Student: A phenylalanine flanked by other aromatic rings marks this site on bacterial serine acetyltransferase.

The target reads: MRYKKDIQRYKEYSKSSALLLVLTQQGLWALFVYRFFNAIYRSTMPKIVKAPLLVVGVFFQKWIEVITGITLPYAATIGEGLYIGHYSGIIISPETVIGKHCNISQGVTIGVSGRGAHRGVPTIGNRVYMAAGAVIAGGINVGDGAVIGANSLVITDVKEGTTVLGVPAKMVSAKDSKDYI

The starting minibinder reads: HHHLVSFLSKKEQKKIKKILTKISIKGNKITMKVLKKNLKRLKRKLKKAKKKPGAKGGKEKIKKTKKDIKDTKELMEDMPVFLAVVLALLDIIF

How do they meet?

Tutor: That residue is the target's Phe36, and the binder's second helix covers it with Leu75, Asp78, Met79 and Phe82. The first helix lies along the target's Thr44, Met45, Val49 and Leu53. All structures and binding effects here are predicted, not measured.

Student: Is Leu42→Val + Leu75→Lys in the binder better, worse or a tie?

Tutor: Far worse, with no reliable binding mode predicted. Leu42 only grazes the target's Thr44, whereas Leu75 rests against its Phe36, Ala39 and Ile40. A charge on that greasy patch is the likelier problem.

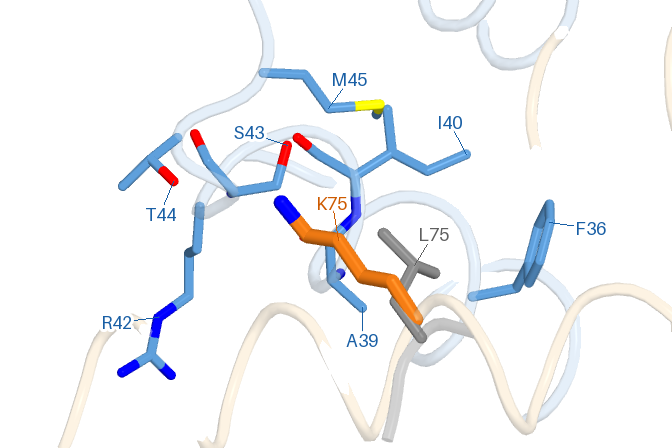
Leu75→Lys is shown with the old side chain gray, the new one orange and target residues, including Phe36, Ala39 and Ile40, blue. Here and below, any dashes link polar atoms that lie close in one sampled model; the discussion ignores those that don't recur across predictions.

Student: Would you expect Val34→Met + Arg41→Ala to help engagement?

Tutor: No, it should hinder it severely, leaving placement uncertain. Val34 nestles against the target's Met45 and Val49, where longer methionine may not fit, though losing Arg41's faint touch on Thr44 could also matter.

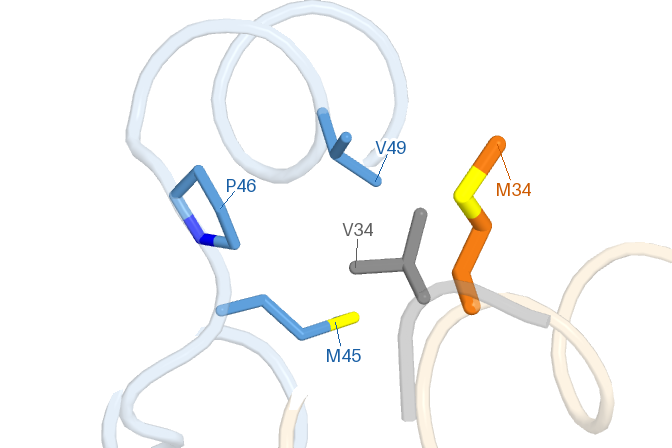
Val34→Met appears beside the target's Met45, Pro46 and Val49.

Student: How does Arg41→Asn + Phe82→Val affect recognition?

Tutor: Predicted recognition suffers badly, and no convincing complex forms. Arg41 is peripheral, but Phe82 sits among the target's Phe32, Phe36, Phe37 and Phe60. Valine probably cannot span those rings.

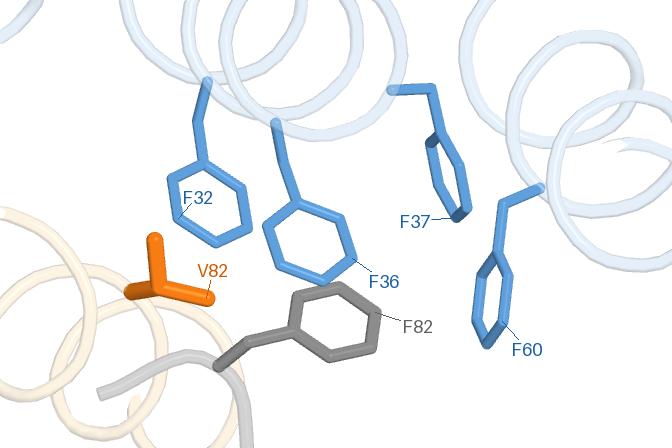
Phe82→Val faces the target's Phe32, Phe36, Phe37 and Phe60.

Student: How would you tag Asp68→Phe + Leu89→Ile?

Tutor: Far worse, without a dependable modelled fit. Asp68 skims the target's Thr44, and Leu89 its Phe60. A bulky ring might crowd the loop, but such light contacts explain little.

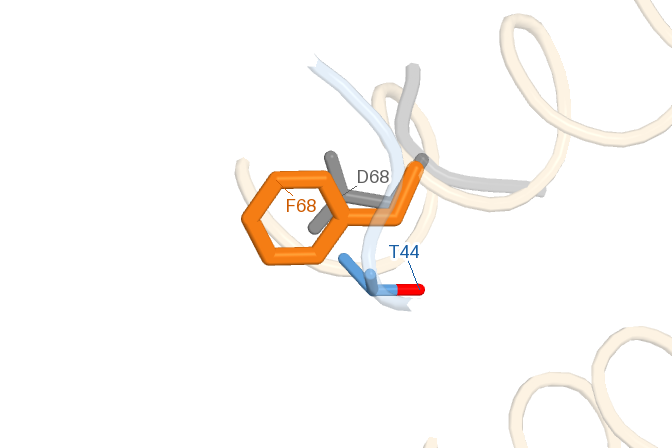
Asp68→Phe is drawn with the target's Thr44.

Student: Should Phe82→Trp + Leu89→Ala help?

Tutor: No, engagement should fall sharply, with no clear docking position. Tryptophan may be too large for the target's phenylalanine cluster, while alanine has less reach toward its Phe60. This candidate cannot separate the two effects.

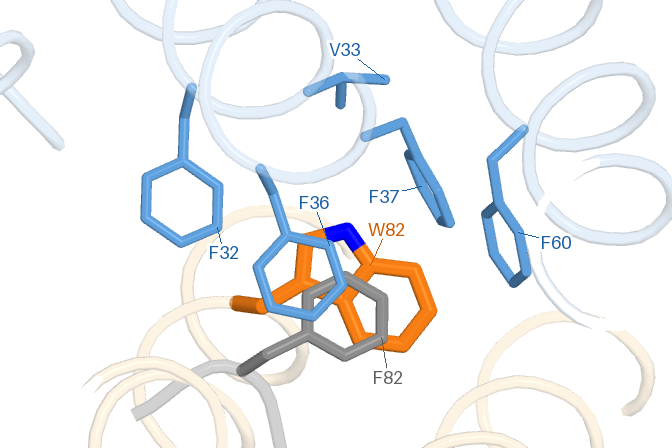
Phe82→Trp appears with target residues including Phe32, Phe36, Phe37 and Phe60.

Student: I wonder what Asn38→Gln + Met79→Phe does to recognition.

Tutor: It improves in the prediction, making this the running best. Gln38 keeps the hydrogen bond to the target's Thr44 and adds one to that residue's backbone. Where Met79 meets only the target's Phe36, Phe79 also reaches Ile40 and Leu53, a hydrophobic surface suited to a broad ring. Either change could be responsible, and the gain comes despite the binder's Lys67 now approaching the target's similarly charged Arg2.

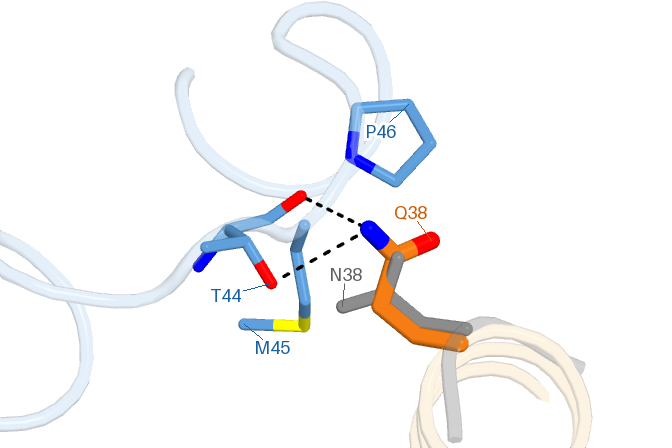
Asn38→Gln lies beside the target's Thr44, Met45 and Pro46.

Student: On that background, what is the verdict on Glu12→Ala + Gln38→Asp?

Tutor: Better, as computed, so both carry forward. Asp38 gives up the backbone bond but still hydrogen-bonds to the target's Thr44 and now presses against it. The shorter side chain may fit this loop more snugly. Binder position 12 has no lasting contact either way, although alanine might stabilise its helix.

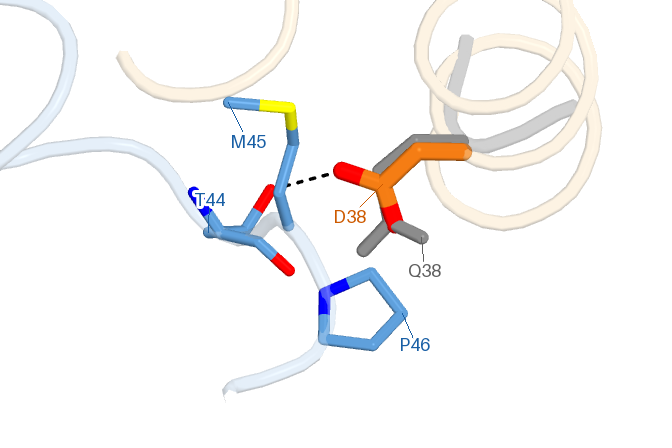
Gln38→Asp is shown with the target's Thr44, Met45 and Pro46.

Student: Would Val34→Ile + Leu75→Gly aid engagement?

Tutor: No, it should hinder it. Gly75 abandons the target's Phe36, Ala39 and Ile40, and may loosen the helix, while Ile34 merely brushes its Met45 and Pro46. The binder shifts, pulling its Leu35 off the target's Met45. New contacts, including a salt bridge from binder Glu74 to target Arg42, apparently cannot compensate.

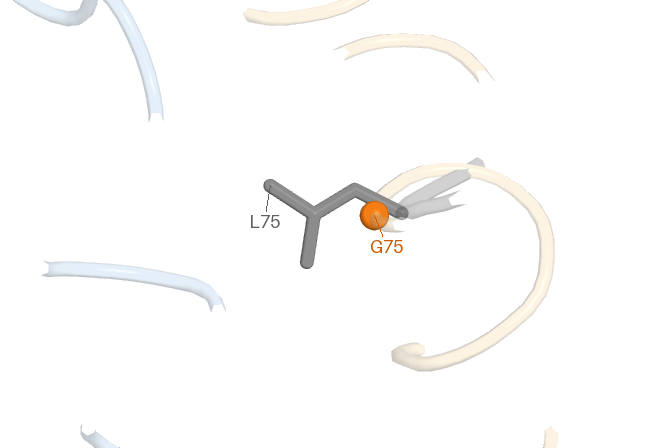
Leu75→Gly is shown with no target residue near enough to draw.

Student: What happens to recognition with Lys10→Glu + Lys63→Ala?

Tutor: Predicted recognition looks essentially the same, so the running best stands. Neither position holds onto the target before or after, which probably explains why even a charge reversal is tolerated.

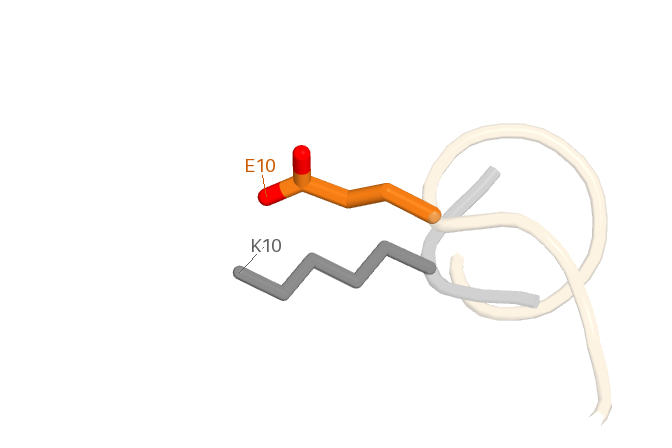
Lys10→Glu appears without any target residue nearby.

Student: Better, worse or tie for Ser24→Ala + Lys67→Gln?

Tutor: A predicted tie, so neither is kept. Lys67 sits near the target's Arg2 and Arg42, while neutral Gln67 just grazes Arg2. Removing that repulsion seems to buy little. Binder position 24 stays out of steady contact.

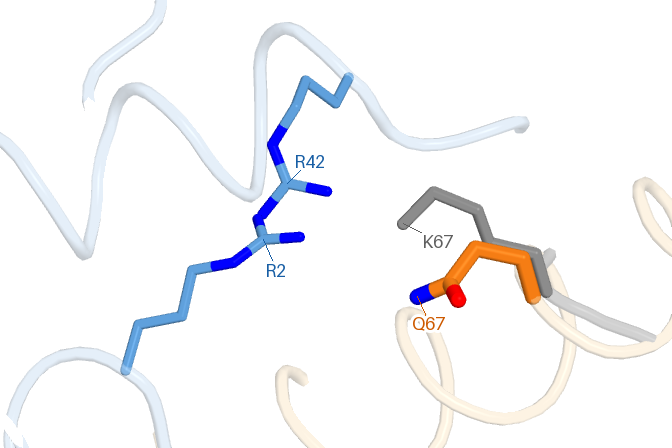
Lys67→Gln is drawn with the target's Arg2 and Arg42.

Student: Do you expect His3→Gly + Lys52→Asn to help?

Tutor: No, modelled engagement seems unaffected. One lies near the binder's tip and the other in a loop, and neither the old nor the new residues consistently reach the target.

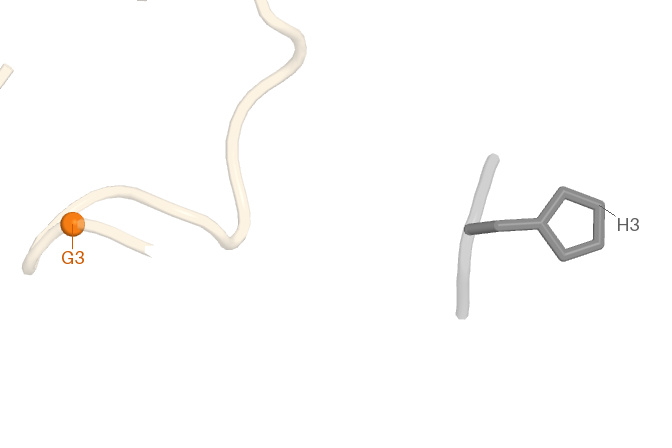
His3→Gly is shown with no target residue in range.

Student: Could you explain how Asp38→Asn + Phe82→Val affects recognition?

Tutor: It suffers greatly, and no trustworthy complex is predicted. Asparagine already bonds to the target's Thr44 in the starting design, so suspicion falls on removing the binder's ring from the aromatic cluster. Both candidates containing Val82 fare very poorly, though neither isolates it.

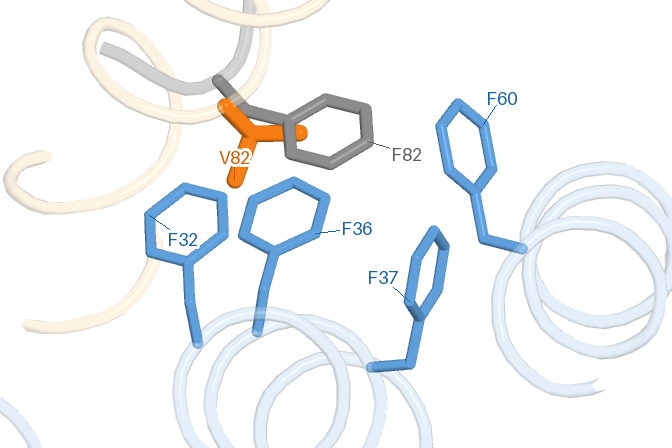
Phe82→Val is set against the target's Phe32, Phe36, Phe37 and Phe60.

Student: Which tag fits His3→Gly + Lys40→Ala?

Tutor: A computed tie, leaving the running best unchanged. Both first-helix positions lack stable target contacts before and after, so trimming them presumably costs little.

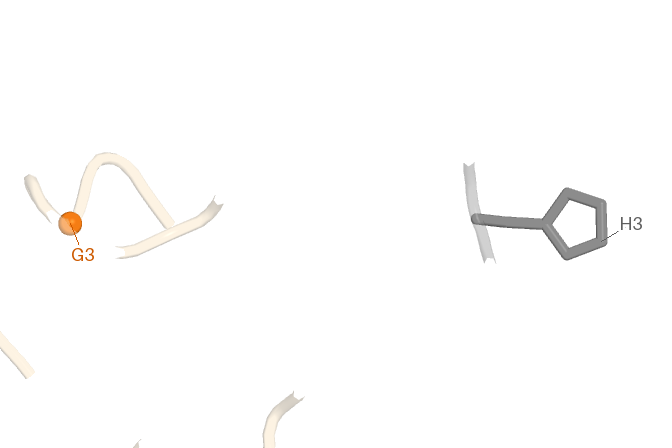
His3→Gly appears with no neighbouring target residue.

Student: Should Glu74→Phe + Val85→Leu improve engagement?

Tutor: No, it should weaken it. Phe74 leans on the target's Met1, which Glu74 only skims, and Leu85 meets the target's Phe32 just as valine does. The contacts don't explain the decline.

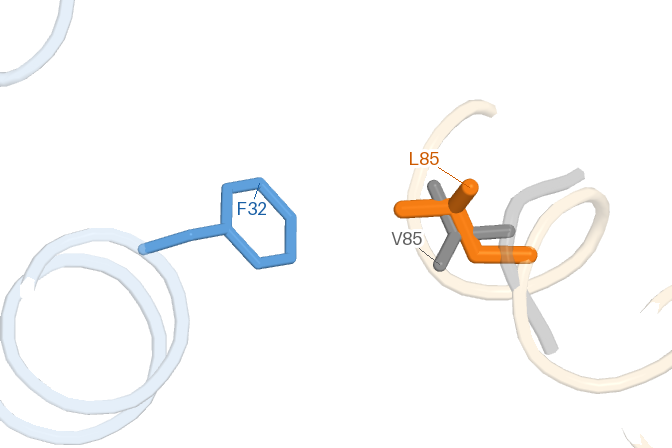
Val85→Leu sits beside the target's Phe32.

Student: And how does recognition respond to Thr31→Leu + Phe79→Trp?

Tutor: It is predicted to suffer. Binder position 31 trades the target's Met45 for Leu53. Trp79 retains the target's Phe36 but loses Ile40 and Leu53, suggesting that the larger ring fits less well, though either change may contribute.

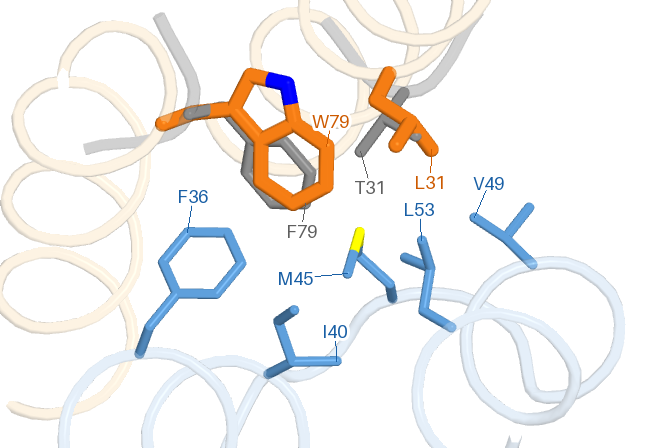
Phe79→Trp + Thr31→Leu is shown with the target's Phe36, Ile40, Met45, Val49 and Leu53.

Student: Which design comes out best overall?

Tutor: The one carrying Glu12→Ala + Asn38→Asp + Met79→Phe. It is predicted to be far better than the start, with a confidently modelled interface.

Its sequence is: HHHLVSFLSKKAQKKIKKILTKISIKGNKITMKVLKKDLKRLKRKLKKAKKKPGAKGGKEKIKKTKKDIKDTKELMEDFPVFLAVVLALLDIIF

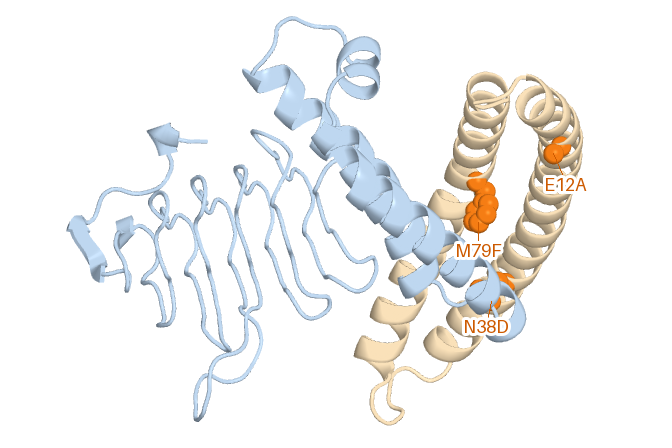
The whole complex shows the target pale blue, the binder pale orange and the side chains that differ from the start as orange spheres.

Student: So what does this target want from a binder?

Tutor: The predictions favor closely fitted hydrophobic side chains around the target's Phe36: phenylalanines at binder positions 79 and 82 and leucine at 75, with valine at 85 against the target's Phe32. Along the target's Thr44 and Met45, they favor compact Thr31 and Val34 on the binder, plus a short hydrogen-bonding Asp38. At the edge, the binder's Asp68 rests on that threonine, and its Asp71 forms a salt bridge with the target's Arg42.

Because the changes come in pairs, the warnings are inferences. Avoid lysine or glycine at binder position 75, valine at 82, tryptophan at 79 or 82, and extra bulk at 34 or 68. A larger side chain seems worthwhile only where its shape matches the surface.